The starting design is a nanobody (VHH) that sits against a largely helical face of an anti-sigma factor antagonist from Streptomyces, touching it mainly through CDR2 and CDR3. None of the binders described here has been made or assayed, so every structure and every effect on binding is a prediction.

Target sequence: MKSFTVTVEQQPGLTLITVAGELDLQTLPAVEDATVVVPLGGKVLHVELSGVPFMDSSGLNLLLRLRRRMRQEAGHLVVSGLQEQPAGLLRLTGTYELLTAADSVGVTSPVGRRSPSRV

Starting nanobody: QVQLAETGGGLVQPGGARTLSCAASESISSFQSMGWYRQAPGKPRELVAEIYKLLLAWYGDSLKGRFTISRDNAANTVNLQMNNLAPEDTALYYCNALKLVSGLLRDYWGQGTQVTVSS

Predicted starting complex, target first:
Amino acid sequence: MKSFTVTVEQQPGLTLITVAGELDLQTLPAVEDATVVVPLGGKVLHVELSGVPFMDSSGLNLLLRLRRRMRQEAGHLVVSGLQEQPAGLLRLTGTYELLTAADSVGVTSPVGRRSPSRV
Amino acid sequence: QVQLAETGGGLVQPGGARTLSCAASESISSFQSMGWYRQAPGKPRELVAEIYKLLLAWYGDSLKGRFTISRDNAANTVNLQMNNLAPEDTALYYCNALKLVSGLLRDYWGQGTQVTVSS
Repeated sequence: MKSFTVTVEQQPGLTLITVAGELDLQTLPAVEDATVVVPLGGKVLHVELSGVPFMDSSGLNLLLRLRRRMRQEAGHLVVSGLQEQPAGLLRLTGTYELLTAADSVGVTSPVGRRSPSRV
Repeated sequence: QVQLAETGGGLVQPGGARTLSCAASESISSFQSMGWYRQAPGKPRELVAEIYKLLLAWYGDSLKGRFTISRDNAANTVNLQMNNLAPEDTALYYCNALKLVSGLLRDYWGQGTQVTVSS
């Protein structure tokens, strides 16, 4: 039996989801279910992947969906613990920096040093 | 200082088509992602489509396959082809880019271009 685990720790402004095992189409629903508990308007969703030795394109697509969701909710996705194969997938697709770098001011900044926008 | 400029908006008949273009003041290959957002009267701003560095793209579910995002490296633009337009597509369309600056992701926004689908 292949082991796959997802654990959730919630703190004010932070949800930590720790994943262990192979992240693919068969195991991805367990991670999606864990993300349901992320509050609307939460600030940080942290996905810790140090237990994930393998990730396929469905896993990458999940991370991109979570990033999009967090940006729409004015929060941040943090991805940590990428092993060699998952990091390689992110580099091959050009998504490594997008998924691993921190945002400078968050998803939206209606005031500040940016070009004028309709906020 | 990144600047984004949208073109291609205007008045269009129902069932019609439009291509929006977003020109950038620097090479679009330097951005981690680019995307199109829209805001209709009385509605929140929504992400329409996003294109990542190596041509992976995402589309909002409400578009029903009518819109296509693409990069044109020769023109240094990101384009949104919109087909079979309907009155509910009337909105101000904004270009967005994400760039890694000093280790942080920074958003840049255009001023927007209006698309109006006549009833």

Residues are numbered sequentially along each chain, not by an antibody scheme. In CDR2, Tyr52 lies against target Leu64, Thr95 and Leu98, while Lys53 and Leu54 cover the target's Leu92 to Gly94, where a helix ends. The binder's Trp58 and framework Leu47 both rest on target Arg68. In CDR3, Leu100 meets target Glu97, Leu104 and Leu105 run along the target loop from Ala101 to Ser104, and Asp107 forms a salt bridge with target Arg71. Each round mutates the best design so far, the incumbent, and is judged against it.

Round 1 pairs Lys53→Leu with Leu54→Gly in CDR2, and predicted affinity stays about level. Lys53 rests on target Gly94, whereas its replacement only grazes Thr93 and Gly94. Glycine at 54 gives up the leucine's packing on target Leu92, Thr93 and Gly94 but forms a backbone-to-backbone hydrogen bond with Thr93. The new bond may offset the lost packing, although the two mutations cannot be separated. The starting design remains the incumbent.

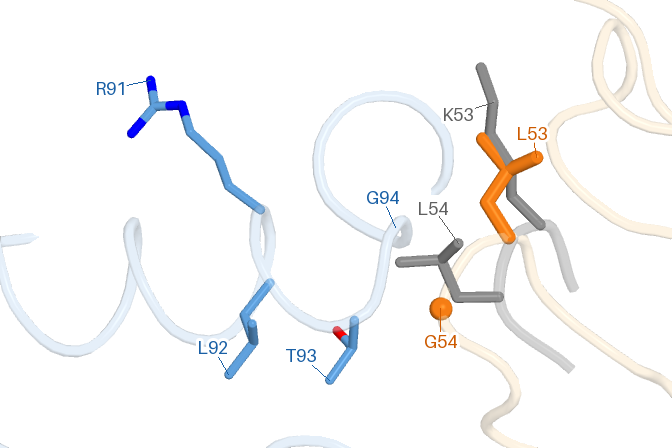
Lys53→Leu and Leu54→Gly beside target Arg91 to Gly94, with old side chains in gray, new ones in orange and target residues in blue. Each close-up shows one of several predicted models, with close polar atoms joined by dashes; a bond that most other predictions lack is treated as absent in the text.

Round 2 makes Leu98→Val and Leu105→Phe in CDR3, and the variant comes out far behind in the prediction. In the incumbent, binder Leu98 only brushes target Arg67, Arg71 and Leu98. Binder Leu105 is more engaged: its side chain lies on target Leu98 and Ala101, and its backbone hydrogen-bonds to Ala102 and Ser104. The variant cannot be placed reliably, so there are no new contacts to read. A phenyl ring may be too bulky at 105, but either mutation could be responsible, and both are dropped.

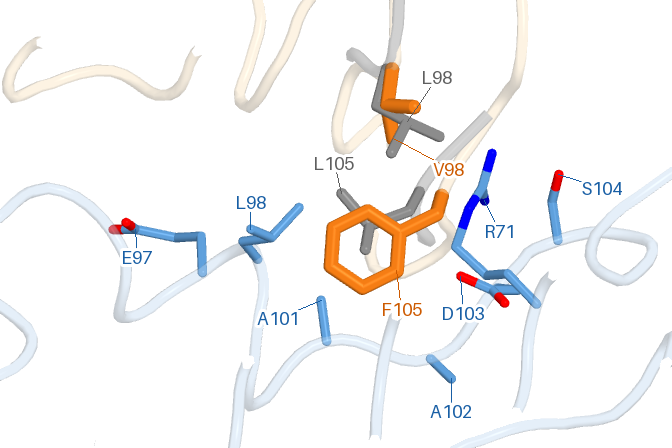
Leu98→Val and Leu105→Phe overlaid on the incumbent's pose, near target Arg71, Leu98 and Ala101 to Ser104.

Round 3 tries Leu54→Ile alone, with little change in predicted binding. Isoleucine keeps the contact with target Thr93 and lets go of Leu92 and Gly94. This suggests that the exact shape of an aliphatic side chain matters little here. The incumbent stands.

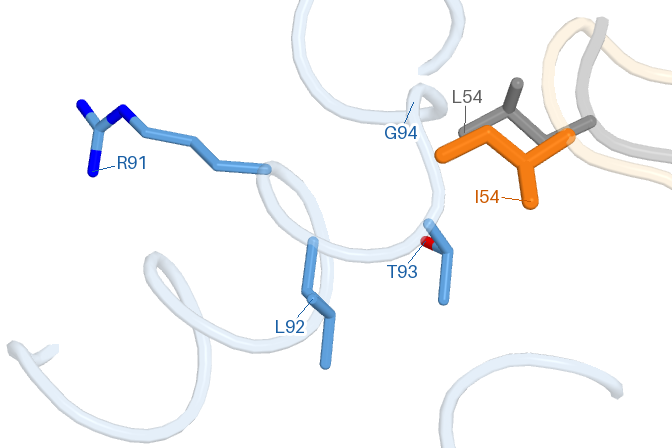
Leu54→Ile next to target Arg91, Leu92, Thr93 and Gly94.

In round 4, Tyr52→Trp in CDR2 makes predicted affinity fall sharply. The tyrosine fits against target Leu64, Thr95 and Leu98, a mostly nonpolar patch, while the tryptophan variant finds no dependable binding position. Both residues are aromatic, so a likely explanation is that the larger indole does not fit the space. Tyr52 stays.

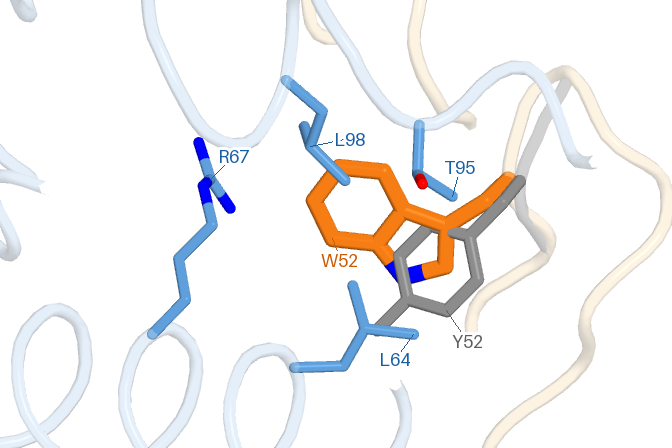
Tyr52→Trp superimposed on the incumbent's pose, among target Leu64, Arg67, Thr95 and Leu98.

Round 5, Leu105→Gln in CDR3, is predicted to weaken binding. The leucine covers target Leu98 and Ala101, and with glutamine the nanobody's placement becomes uncertain. Glutamine could in principle make the same backbone hydrogen bonds, which points to the side chain: a polar amide is probably a poor partner for this greasy surface. The leucine is retained.

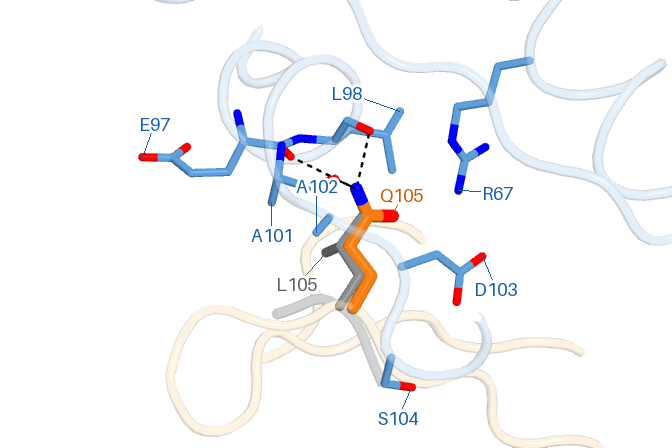
Leu105→Gln with target Leu98 and the loop from Ala101 to Ser104.

Round 6 combines Leu98→Glu and Leu104→Ile in CDR3, and the modelled interface improves. Where binder Leu98 hardly reached its neighbours, glutamate forms salt bridges with target Arg67 and Arg71 and packs against target Leu98. The binder's Tyr37 also gains a hydrogen bond to Arg71. Binder residue 104 moves from target Ala102 and Ser104 to Asp103, and Leu105 loses its backbone-to-backbone bond with target Ser104. Putting a negative charge between two arginines is the more plausible source of the gain, though this round alone cannot show that. Both mutations enter the incumbent.

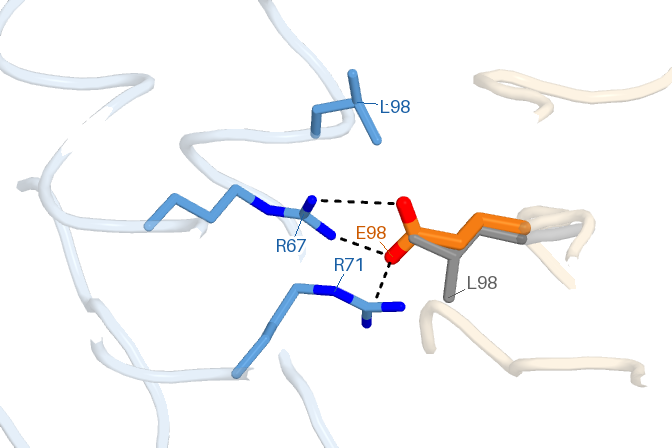
Leu98→Glu on the binder, facing target Arg67, Arg71 and Leu98.

Round 7 introduces Leu54→His in CDR2 and Leu100→Phe in CDR3, and predicted affinity falls. Histidine keeps the leucine's packing on target Thr93 and Gly94 and adds hydrogen bonds to the backbone of Arg91 and Gly94. Phenylalanine keeps the contact with target Glu97 and also reaches Ala101. These local additions do not explain the loss, but the whole nanobody shifts, perhaps into a poorer overall fit. Neither mutation can be singled out, and neither is kept.

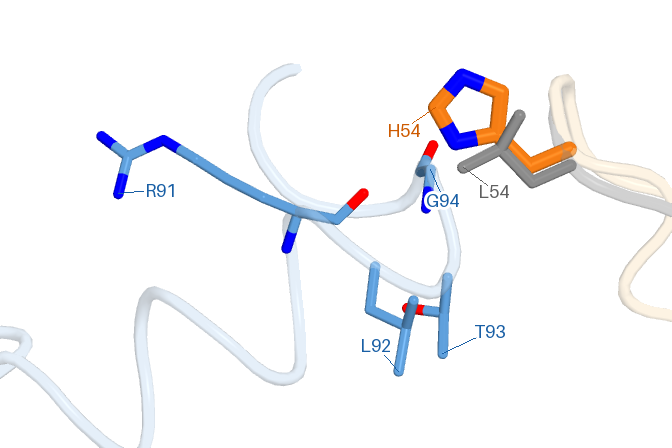
Leu54→His alongside the target stretch from Arg91 to Gly94.

With Ser33→Val in CDR1, round 8 comes out ahead in the prediction. Both side chains touch target Leu98, but valine offers it a nonpolar surface in place of a hydroxyl. Elsewhere, binder Glu50 gains a salt bridge with target Arg68. The benefit may come from the better hydrophobic match, the new charge pair, or both. Val33 is carried forward.

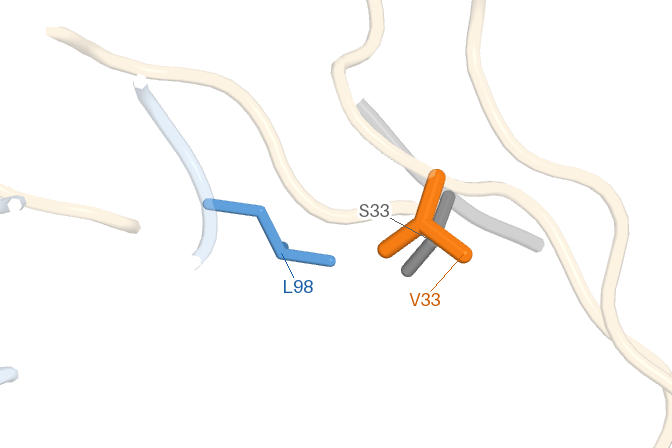
Ser33→Val beside target Leu98.

Round 9 makes Asp107→Leu in CDR3, and the modelled interface deteriorates. Aspartate forms a salt bridge with target Arg71, whereas leucine can only lean against that arginine, and the nanobody changes position. Contact alone seems to be no substitute for the complementary charge. The incumbent keeps Asp107.

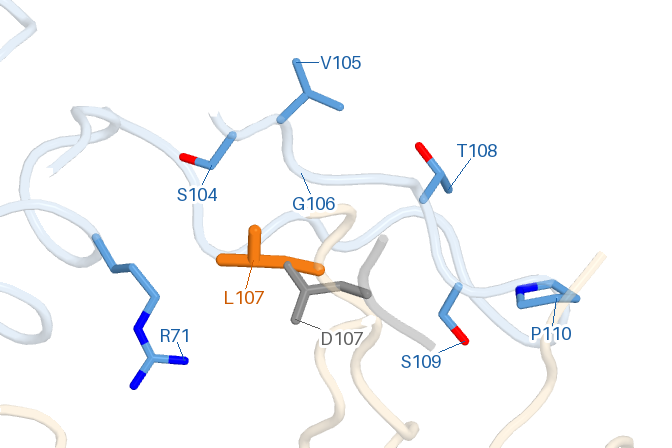
Asp107→Leu near target Arg71 and loop residues including Ser104 and Pro110.

Round 10 brings Leu54→Phe to CDR2, and predicted affinity rises. The old and new side chains both lie on target Thr93 and Gly94, so the list of partners does not account for the difference. Glycine leaves the target backbone exposed, and a broad, flat, nonpolar ring may cover it better than a branched chain does. Phe54 joins the incumbent.

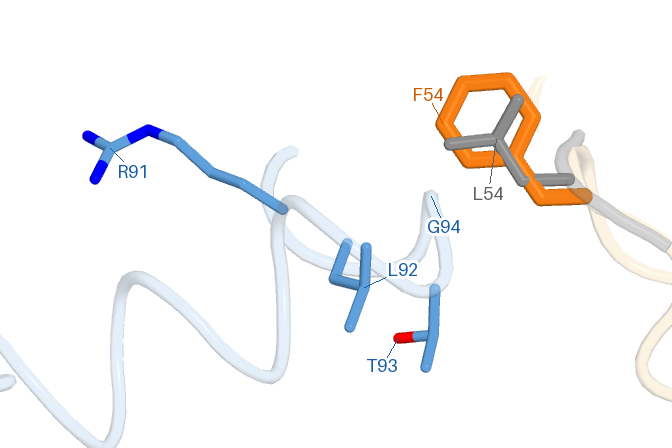
Leu54→Phe with target Arg91, Leu92, Thr93 and Gly94.

Glu50→Lys, the CDR2 mutation of round 11, is predicted to weaken binding greatly. The glutamate both packs against target Arg68 and forms a salt bridge with it, and with lysine no trustworthy complex emerges. The reversal would bring two positive charges together, so repulsion probably adds to the cost of losing the bridge. Glu50 remains.

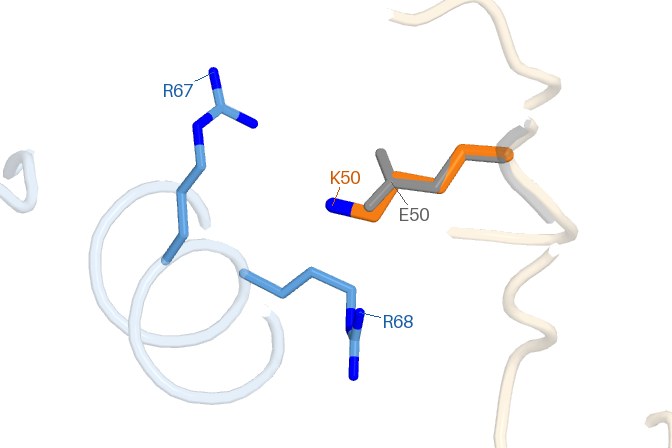
Glu50→Lys laid onto the incumbent's pose, next to target Arg67 and Arg68.

Round 12 tests Phe54→Asn, which comes out behind in the prediction. Asparagine still touches target Thr93 and hydrogen-bonds to its backbone, but no longer covers Gly94. Binder Lys53 also loses its contact with target Gly94, as does binder Gln32 with target Leu98. The hydrogen bond apparently does not repay the loss of the ring, perhaps because water can satisfy the same groups. Phe54 stays.

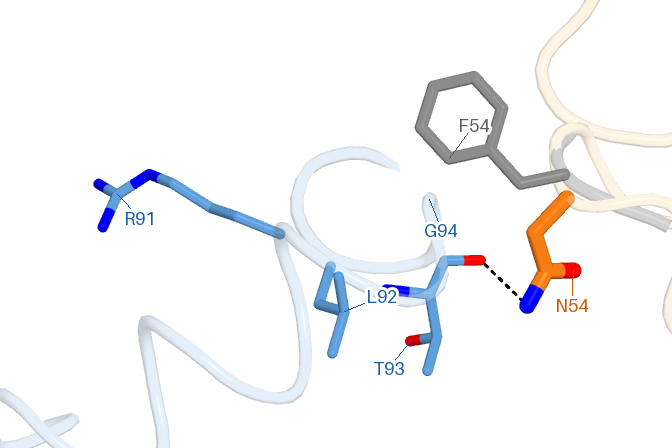
Phe54→Asn by target residues Arg91 to Gly94.

In round 13, Leu55→Gly in CDR2 is predicted to strengthen binding. Neither residue makes a lasting contact with the target, and the contact that does appear is over in CDR3, between binder Asp107 and target Val107. The contacts therefore offer no direct explanation. Glycine permits backbone angles that other residues disfavor and might let CDR2 settle more easily, but that is conjecture. Gly55 becomes part of the incumbent.

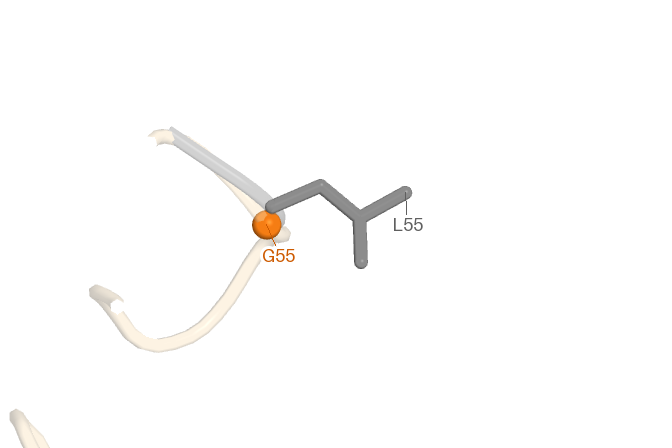
Leu55→Gly, with no target residue close enough to be drawn.

Predicted affinity falls with Trp58→Tyr, the CDR2 mutation of round 14. Tyrosine rests on target Arg68 as tryptophan does, and binder Phe54 picks up target Leu92. However, binder Glu98 stops packing against target Arg71, and binder Asp107 leaves target Val107. An indole gives arginine a wider face to lie on, and the smaller ring may hold the nanobody less well in place. The mutation is set aside.

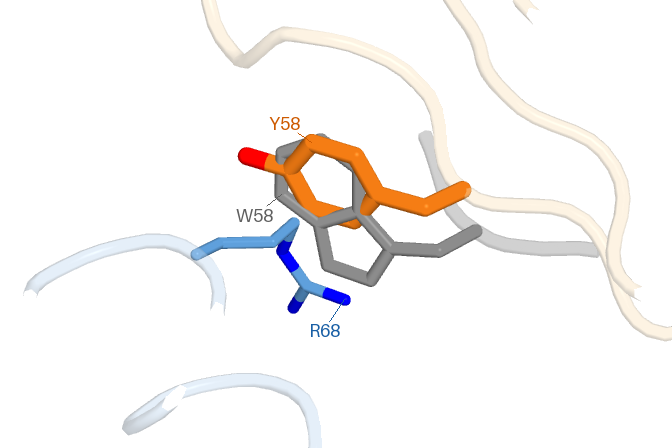
Trp58→Tyr against target Arg68.

Round 15 tries Trp58→Glu, and the modelled interface deteriorates. An acid near target Arg68 might be expected to form a salt bridge, but this one hydrogen-bonds to target Asn61 instead. Arg68 loses the tryptophan, its packing with binder Glu50 and a hydrogen bond that binder Tyr52 makes in the incumbent. Binder Glu98 also loses its packing on target Arg71. With Glu50 already supplying the charge, position 58 seems more useful as a large aromatic surface, and Trp58 is retained.

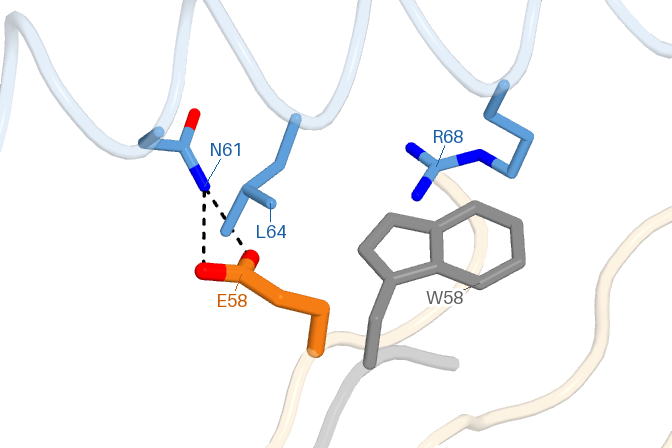
Trp58→Glu among target Asn61, Leu64 and Arg68.

Round 16 makes Tyr52→His, and the variant comes out behind in the prediction. Histidine still meets target Leu64 and Thr95, but lacks tyrosine's contact with Leu98 and its hydrogen bond to Arg68. Binder Leu105 gains a backbone bond with target Ala102, while binder Gln32, Lys53 and Asp107 lose their packing on target Leu98, Gly94 and Val107, respectively. Taken with round 4, this suggests a site that histidine underfills and tryptophan overfills. The incumbent is unchanged.

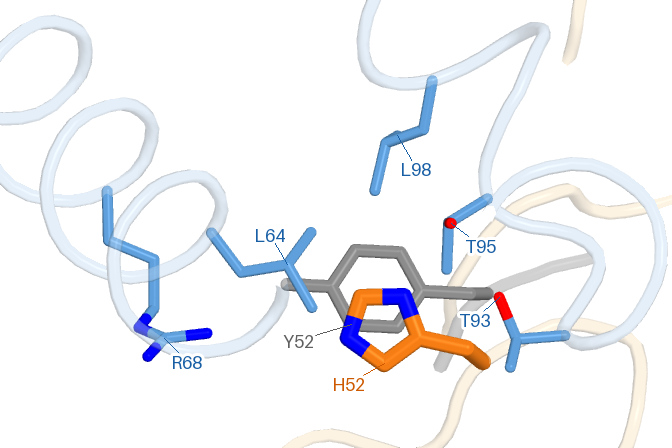
Tyr52→His with target Leu64, Arg68, Thr93, Thr95 and Leu98.

Round 17, Ile104→Leu, restores the starting residue in CDR3 and leaves predicted affinity about where it was. Isoleucine by now rests on target Ser104. Leucine touches both Ser104 and Ala102, while binder Asp107 loses its contact with target Val107. The two isomers look interchangeable here, which supports Leu98→Glu as the main source of the gain in round 6. The incumbent keeps Ile104.

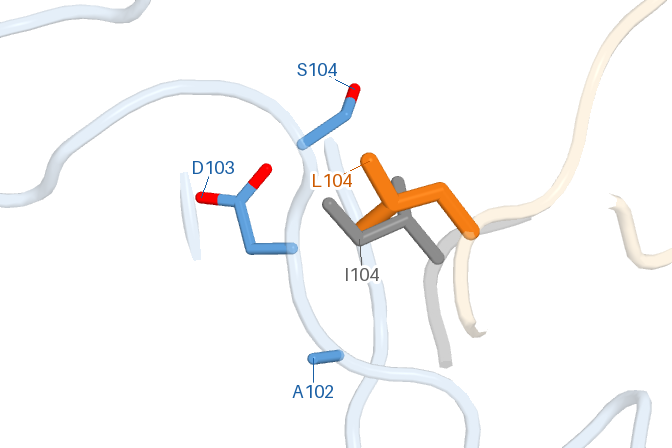
Ile104→Leu beside target Ala102, Asp103 and Ser104.

The best design overall is the incumbent from round 13, which carries Ser33→Val, Leu54→Phe, Leu55→Gly, Leu98→Glu and Leu104→Ile. It comes out far ahead of the starting design in the prediction, and its interface is modelled with confidence.

Final nanobody: QVQLAETGGGLVQPGGARTLSCAASESISSFQVMGWYRQAPGKPRELVAEIYKFGLAWYGDSLKGRFTISRDNAANTVNLQMNNLAPEDTALYYCNAEKLVSGILRDYWGQGTQVTVSS

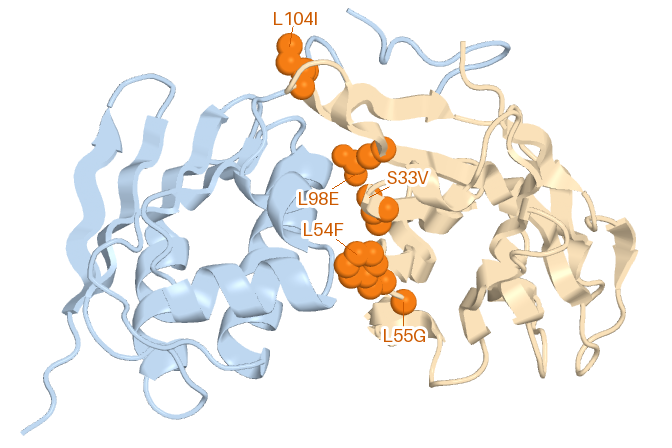
The whole final complex, with the target in pale blue, the binder in pale orange and the side chains that differ from the start as orange spheres.

Against this target, the predictions favor acidic side chains facing the helix that bears Arg67, Arg68 and Arg71. Binder Glu98 pairs with Arg67 and Arg71, Glu50 with Arg68, and Asp107 with Arg71. Removing the charge at binder position 107 lowers predicted affinity, and reversing it at 50 lowers it greatly. An acid does not suit every neighbour of an arginine, though: at binder position 58, the broad ring of tryptophan is preferred to both glutamate and tyrosine.

Beside these charges, the predictions favor well-fitted, largely nonpolar cover around target Leu98, supplied by the binder's Val33, Tyr52 and Leu105. Both a larger and a smaller ring fare worse at 52, as does a polar amide at 105. Over target Thr93 and Gly94, binder position 54 tolerates some variety but does best with phenylalanine, and no variant that adds hydrogen bonds there comes out ahead. Glycine is favored over leucine at binder position 55, for reasons the contacts leave open, while position 104 takes leucine or isoleucine about equally well.